Interviewer: A tryptophan stands out in a loop at this site. What protein is it part of, and what are the starting sequences?

The target, an MPN domain-containing protein from Alphaproteobacteria: MRPEAMEFRNFASGYGVWLSSTAIDTILATAAQAGSRETGGILIGRYDAEGWVAEITEATSKPRGSRAGWWWFRRGTTGLRELLAARWADGYHYLGEWHYHPNGSPAPSGTDIFSMRKISVDPAYQCPEPVLVIIGGRPPQQWQLSVSVVRRETLVSLSHA

The starting nanobody: EVQLVESGGGLVQAGGSLRLSCAASGRTFSIYGMGWFRQAPGKERTFVARIFMEVDPAYYADSVKGRFTISRDNAKNTVYLQMNSLKPEDTAIYYCAANVETPQGQTTLYWGQGTQVTVSS

A model of the two together, with the target as the first chain:
Amino acid sequence: MRPEAMEFRNFASGYGVWLSSTAIDTILATAAQAGSRETGGILIGRYDAEGWVAEITEATSKPRGSRAGWWWFRRGTTGLRELLAARWADGYHYLGEWHYHPNGSPAPSGTDIFSMRKISVDPAYQCPEPVLVIIGGRPPQQWQLSVSVVRRETLVSLSHA
Amino acid sequence: EVQLVESGGGLVQAGGSLRLSCAASGRTFSIYGMGWFRQAPGKERTFVARIFMEVDPAYYADSVKGRFTISRDNAKNTVYLQMNSLKPEDTAIYYCAANVETPQGQTTLYWGQGTQVTVSS
């Protein structure tokens, strides 16, 4: 049974994130397969007709052969550019990243926040408000998500609606 | 603290054009992004377009892509909405909105009072 889509909002800022059931399923399955190891991927989607809402339609798993964790997004854009170019042809964009904190809190780490801030100012990503999704706990039995919009100067936490 | 003032609304025949402006004023704040929403009579407010003040991406609702263009003038803290090929269904109150970072480091969405656009057949 696939999980239902989830919506997160921060009404004061106007930011929102909609996670599709397909994206959540990928995140859960990838994190469950990783067990006690960190893993992650990128979030792809578009902004919806409701404005400041990022509609996340796709999450990736970690590319085959990559080191554990999310260091691969720190290396810039070579493999990511090819993937994103294909998606941009269809009207979909890089919107952020997801990370897995095994047996841990879904709270973003300082390293997570720092890396997302660098992405927010890097023109190659064309994503000034990247979304950060952290899954904690031990999927599939017990897990929690946090969703944030991260910018150069701020982090805005969103609440499940 | 931040005030948004829309202008440029009015009555126009279908197929015509209008240019809306939204100027931000008030105490010194960082304005991160600005955009336009609209509300037709009896309907919910809906997204039209959004632009960021320091980076290039602009975003549009599907219903206005190719007809509307959002642009900015950072020296004046002003955003514009060029509306071409107007249709009666574009009739609405158009609201400006801005993402502002306060001196306390909070991000807040501010709204203007709105400007009426009426497109007659």

Designer: That is the target's Trp52, which the binder's Phe37, Arg50 and Asn99 lie against. Numbering runs sequentially along each chain, without an antibody scheme. Every structure and binding outcome here is computed, and none is measured.

Interviewer: What does p.Glu101Asp + p.Thr108Lys do?

Designer: In CDR3, Glu101 grazes the target's Arg151, Glu153 and Thr154, and Thr108 grazes its Ala12 and Ser13. The candidate is predicted to be beneficial and becomes the working design. Asp101 forms a salt bridge with Arg151, while Lys108 stays peripheral. The shorter acid may place its charge better, though neither mutation is tested alone.

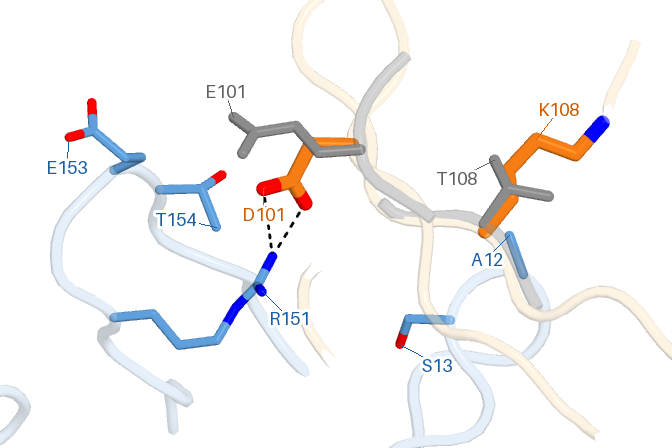
The p.Glu101Asp + p.Thr108Lys sites near target Ala12, Ser13 and Arg151, with old side chains gray, new ones orange and target residues blue. Here and below, any dashes link polar atoms that lie close in one sampled model; the text goes by what most predictions agree on, which may be fewer bonds.

Interviewer: And p.Tyr32Phe + p.Asn99Val?

Designer: Tyr32 in CDR1 hydrogen-bonds to the target's Pro128 backbone and rests against Pro128, Glu129 and Arg151. Asn99 in CDR3 hydrogen-bonds to the target's Ser13 backbone and Trp52. The pair is predicted to be neutral, so the working design stands. Those bonds vanish, but both replacements keep the packing, which perhaps suffices.

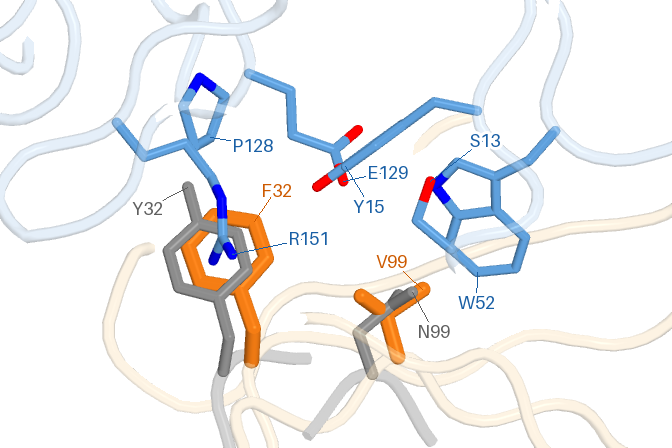
The p.Tyr32Phe + p.Asn99Val sites with target Ser13, Trp52, Pro128 and Arg151.

Interviewer: What about p.Tyr59Ser + p.Gly105Arg?

Designer: Tyr59 in CDR2 lies against the target's Tyr47 and Pro128 and hydrogen-bonds to its Gln126 backbone. Gly105 in CDR3 skims target Thr154. This is predicted to be strongly deleterious, and no reliable pose emerges. Losing the ring or crowding the loop with arginine could be responsible.

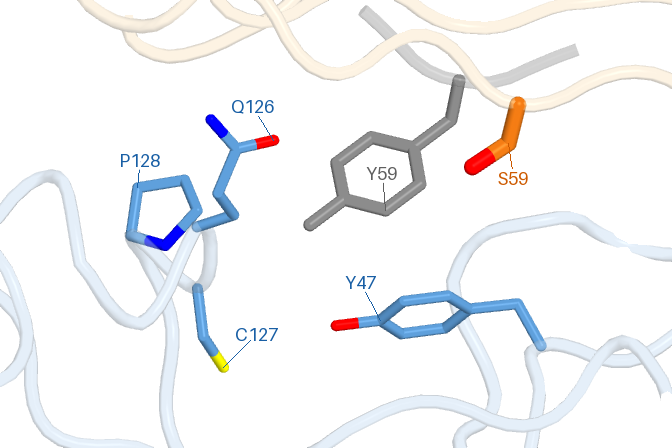
The p.Tyr59Ser site with target Tyr47, Gln126 and Pro128.

Interviewer: How does p.Tyr32Arg fare?

Designer: It replaces the ring that meets the target's Pro128, Glu129 and Arg151, and is predicted to be harmful. Arg32 gains a salt bridge to target Glu153 but sits near the like charge of Arg151. The binder's positions 32, 57 and 59 all lose Pro128. Repulsion and lost packing probably outweigh the bridge.

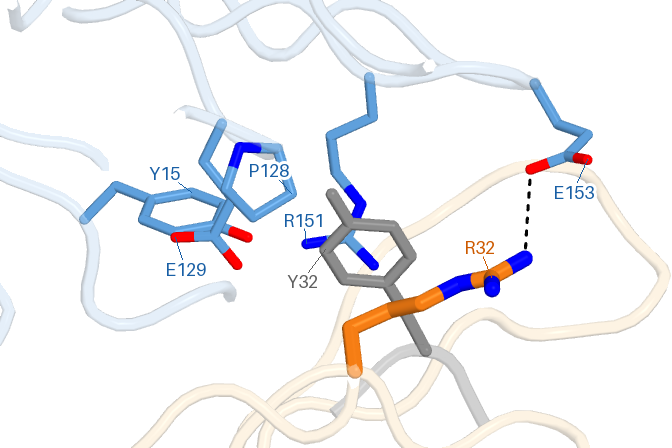
The p.Tyr32Arg site with target Pro128, Arg151 and Glu153.

Interviewer: And p.Tyr32Phe + p.Tyr59Ile?

Designer: Both tyrosines touch the target's Pro128, and they hydrogen-bond to its backbone at Pro128 and Gln126 respectively. The combination is predicted to be deleterious. Phe32 keeps its packing, Ile59 reaches only target Tyr47, and both bonds go. Since Phe32 is tolerated in another pairing, suspicion falls on Ile59, without proof.

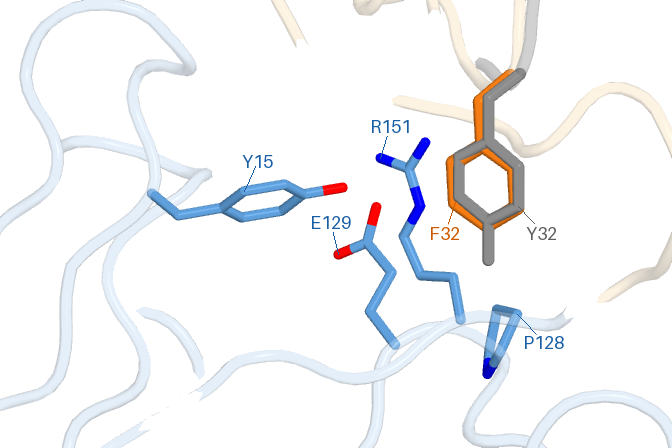
The p.Tyr32Phe site with target Pro128, Glu129 and Arg151.

Interviewer: What happens with p.Asn99Ser + p.Thr107Tyr?

Designer: Asn99 bonds to the target's Ser13 and Trp52, while Thr107 in CDR3 leans on Ser13 and hydrogen-bonds to Arg151. The candidate is predicted to be very harmful, with no dependable placement. Serine may cover too little of Trp52, or tyrosine may not fit.

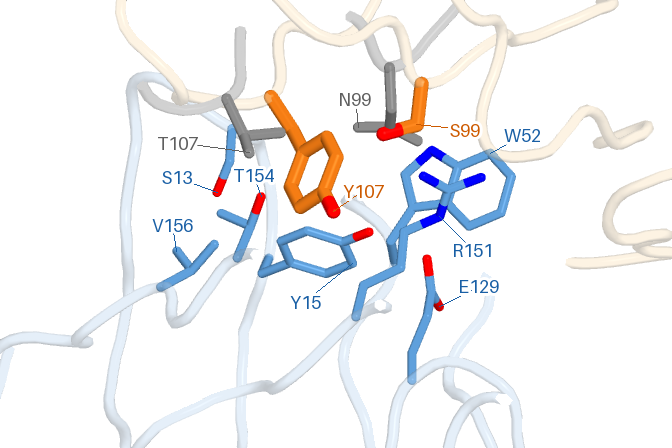
The p.Asn99Ser + p.Thr107Tyr sites with target Ser13, Trp52 and Arg151.

Interviewer: What of p.Phe52Asn + p.Glu54Gly?

Designer: In the binder's CDR2, Phe52 presses on target Pro128 and Glu129, and Glu54 forms a salt bridge with target Arg152. The pair is predicted to be helpful and is carried forward. Asn52 makes only glancing contact, Gly54 nothing steady, and the binder's Tyr32 and Tyr59 leave Pro128. Its Arg50, however, gains a hydrogen bond to the target's Gly51 backbone, and its Asp62 a salt bridge to target Arg46. The loop may settle differently, but the local contacts don't explain the gain.

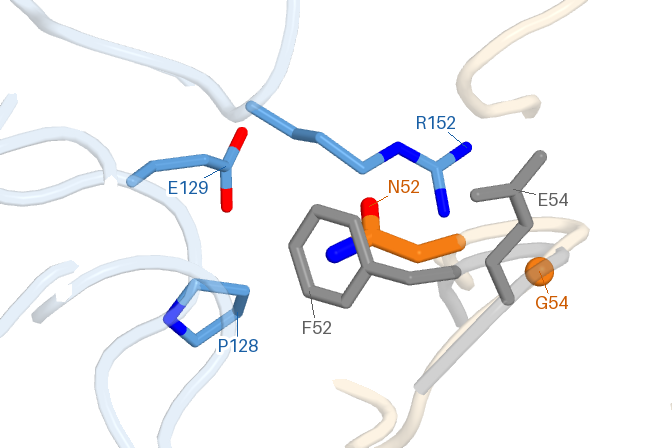
The p.Phe52Asn + p.Glu54Gly sites with target Pro128, Glu129 and Arg152.

Interviewer: And p.Tyr32Phe + p.Asn52Lys?

Designer: Tyr32 now rests on the target's Glu129 and Arg151, and Asn52 brushes Pro128 and Glu129. This is predicted to be severely deleterious, leaving the pose uncertain. Lysine may be awkward near the target's arginines, or the tyrosine hydroxyl may matter more in this background.

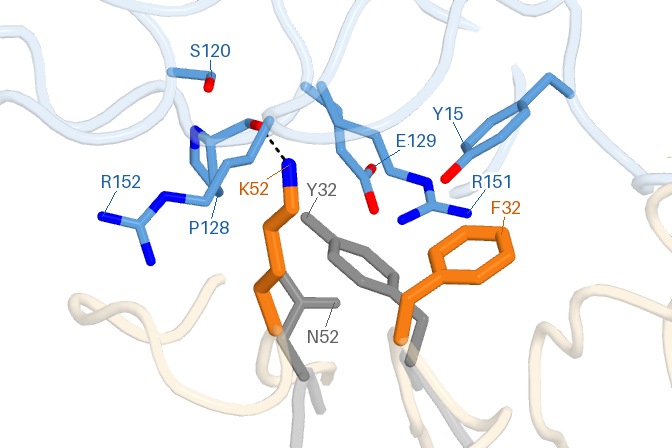
The p.Tyr32Phe + p.Asn52Lys sites with target Pro128, Glu129, Arg151 and Arg152.

Interviewer: How about p.Tyr59Asn + p.Thr107Ser?

Designer: Tyr59 lies against the target's Tyr47 and Asp48, and Thr107 still meets Ser13 and Arg151. The candidate is predicted to be highly harmful and has no convincing pose. Serine keeps threonine's hydroxyl, so the lost ring seems the likelier cause.

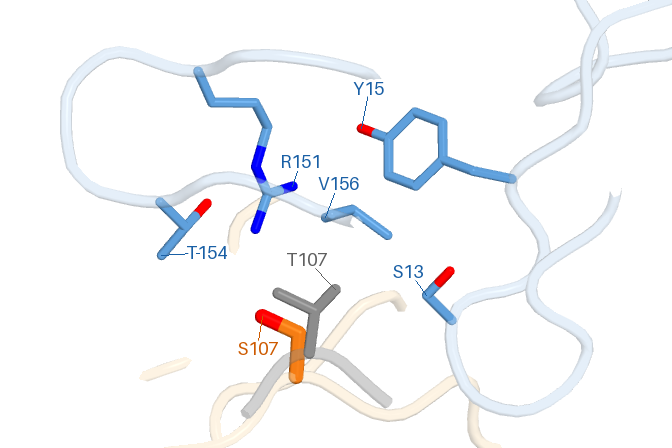
The p.Thr107Ser mutation, laid onto the earlier design's pose, with target Ser13 and Arg151.

Interviewer: What does p.Pro57Ile do?

Designer: Pro57 in CDR2 touches the target's Pro128. The mutation is predicted to be beneficial and joins the working design. Ile57 covers Gln126 as well as Pro128, plausibly because its branched hydrocarbon reaches farther. Elsewhere, the binder's Asn99 gains contact with target Tyr15, and its Thr107 loses the bond to Arg151.

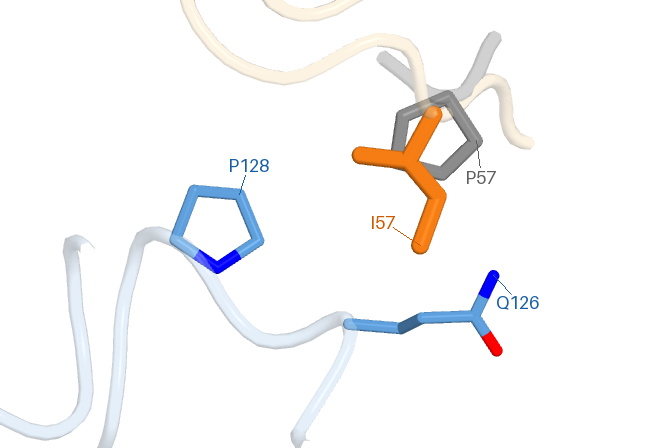
The p.Pro57Ile site with target Gln126 and Pro128.

Interviewer: And p.Asn99His + p.Asp101Gln?

Designer: Asn99 now hydrogen-bonds to the target's Ser13 backbone and Arg151 while nestling against Tyr15 and Trp52. Asp101 pairs with Arg151. Changing both is predicted to be strongly deleterious, and no trustworthy pose results. Glutamine cannot make that salt bridge, and histidine may be too bulky.

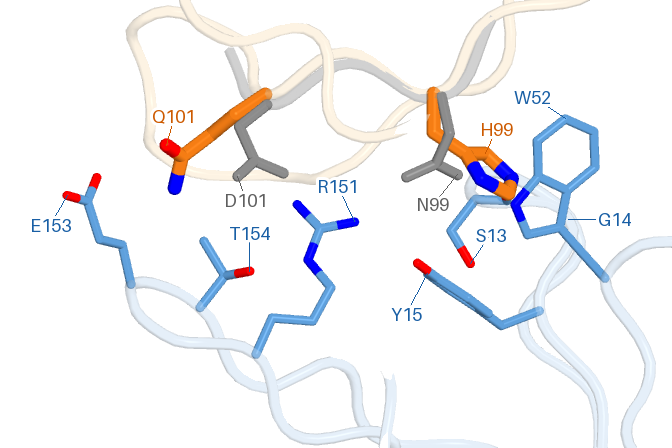
The p.Asn99His + p.Asp101Gln mutations, laid onto the earlier design's pose, with target Tyr15, Trp52 and Arg151.

Interviewer: What about p.Met34Ala + p.Lys108Pro?

Designer: Met34 in CDR1 hardly reaches the target's Trp52, and Lys108 only skims its Ala12 and Ser13. The pair is predicted to be very harmful, with the placement unresolved. Such light contacts don't explain that. Alanine might hollow out the nanobody's core, or proline might distort CDR3.

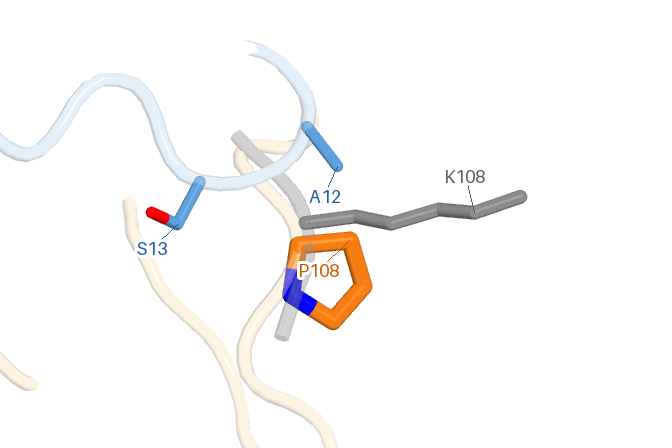
The p.Lys108Pro site with target Ala12 and Ser13.

Interviewer: And p.Gly33Phe?

Designer: Gly33 in CDR1 just grazes the target's Trp52. This mutation is predicted to be markedly deleterious. Phe33 does contact target Tyr15 and Trp52, but the binder's Tyr32 loses Glu129 and its Val55 loses Pro128. The ring probably wedges its neighbours away from the target.

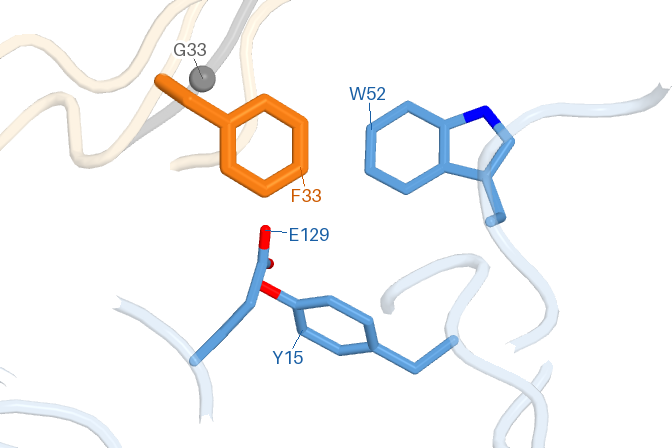
The p.Gly33Phe site with target Tyr15, Trp52 and Glu129.

Interviewer: How does p.Arg50Glu + p.Asp101Ser fare?

Designer: The binder's Arg50, in CDR2, lies along target Gly51 and Trp52, hydrogen-bonds to the Gly51 backbone and forms a salt bridge with Glu129. Asp101 bridges to target Arg151. The candidate is predicted to be severely harmful and yields no credible pose. Neither bridge can survive, and the new glutamate would probably repel Glu129.

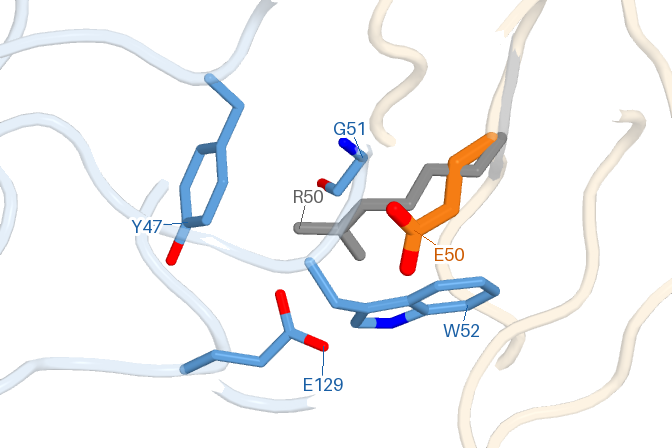
The p.Arg50Glu mutation, laid onto the earlier design's pose, with target Gly51, Trp52 and Glu129.

Interviewer: What happens with p.Asn99Tyr + p.Leu109Phe?

Designer: Asn99 sits among the target's Ser13, Tyr15, Trp52 and Arg151. Leu109 in CDR3 pairs backbone to backbone with target Ala12 and touches Gly14 and Trp52. Together the mutations are predicted to be highly deleterious, with no settled pose. Adding both rings beside Trp52 may overfill the space.

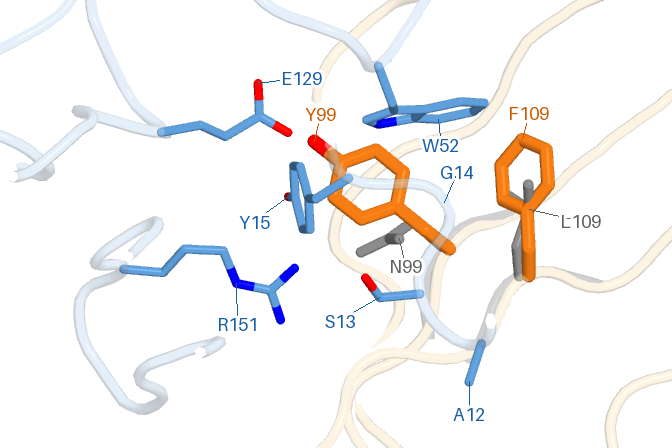
The p.Asn99Tyr + p.Leu109Phe sites with target Ala12, Tyr15, Trp52 and Arg151.

Interviewer: And p.Tyr59Phe?

Designer: Tyr59 now rests on the target's Tyr47. Removing its hydroxyl is predicted to be harmful. Phe59 keeps that contact, so the contacts don't explain the decline. The hydroxyl may serve some polar role at this edge of the interface.

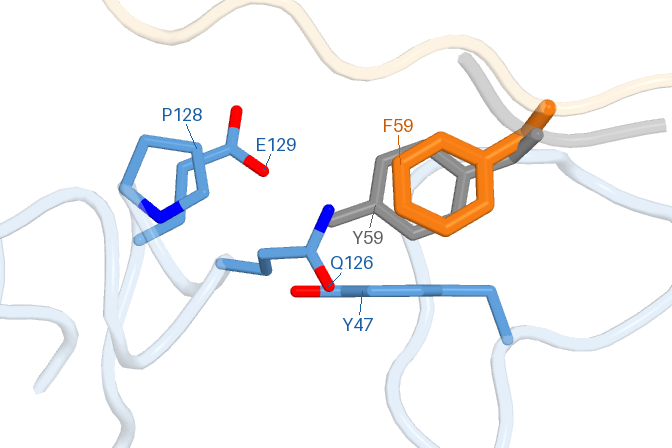
The p.Tyr59Phe site with target Tyr47, Gln126 and Pro128.

Interviewer: What does p.Asn52Phe + p.Thr107Ala do?

Designer: The binder's Asn52 touches target Pro128. Thr107 pairs backbone to backbone with target Ser13 and leans on Ser13 and Val156. This candidate is predicted to be beneficial and becomes the working design. The restored Phe52 covers Pro128 and Glu129, while Ala107 makes only light contacts. In the framework, the binder's Phe37 gains target Gly51, and its Phe47 regains a backbone hydrogen bond with target Ala49. The ring's coverage, a closer fit allowed by alanine, or both could be responsible.

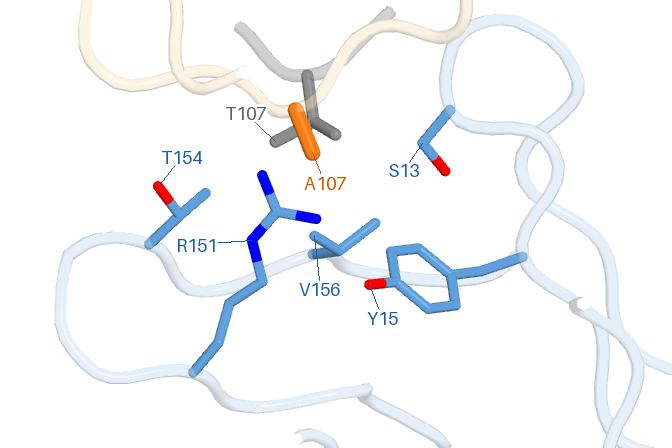
The p.Thr107Ala site with target Ser13, Arg151 and Val156.

Interviewer: Which design comes out best overall?

Designer: That one, carrying p.Glu54Gly + p.Pro57Ile + p.Glu101Asp + p.Thr107Ala + p.Thr108Lys. It is predicted to be far better than the start, and its interface is modelled with confidence.

Its sequence: EVQLVESGGGLVQAGGSLRLSCAASGRTFSIYGMGWFRQAPGKERTFVARIFMGVDIAYYADSVKGRFTISRDNAKNTVYLQMNSLKPEDTAIYYCAANVDTPQGQAKLYWGQGTQVTVSS

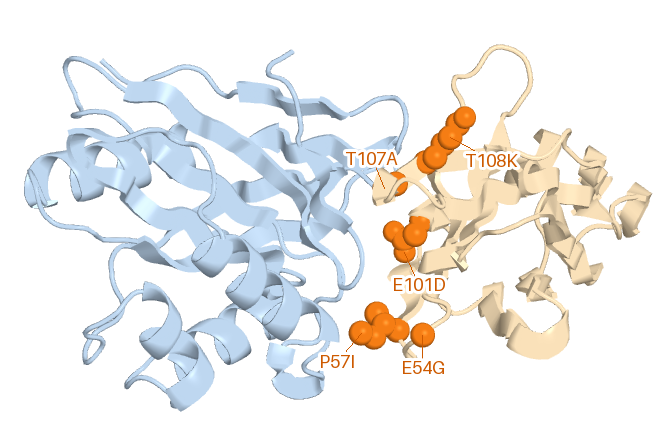
The whole final complex, with the target pale blue, the binder pale orange and side chains that differ from the start as orange spheres.

Interviewer: So what does this target want from a binder?

Designer: The predictions favor surrounding the target's Trp52 without crowding it, using the binder's Phe37, Arg50, Ala97, a compact Asn99 and Leu109, with glycine left at 33. They favor matched charges, with binder Arg50 facing target Glu129 and binder Asp101 facing target Arg151. Around the target's Pro128 they favor rings and hydrocarbon from the binder's Tyr32, Phe52 and Ile57, and against target Tyr47 they prefer Tyr59 with its hydroxyl. Backbone hydrogen bonds from binder Phe47 to target Ala49 and binder Leu109 to target Ala12 complete the modelled interface, where a small residue suits binder position 107.

On the binder, the predictions argue against arginine at 32, a large ring at 33 and replacing Tyr59. Less certainly, because those mutations come in pairs, they also discourage bulky residues at 99, 107 or 109, lysine at 52, proline at 108 and giving up the salt bridges at 50 and 101.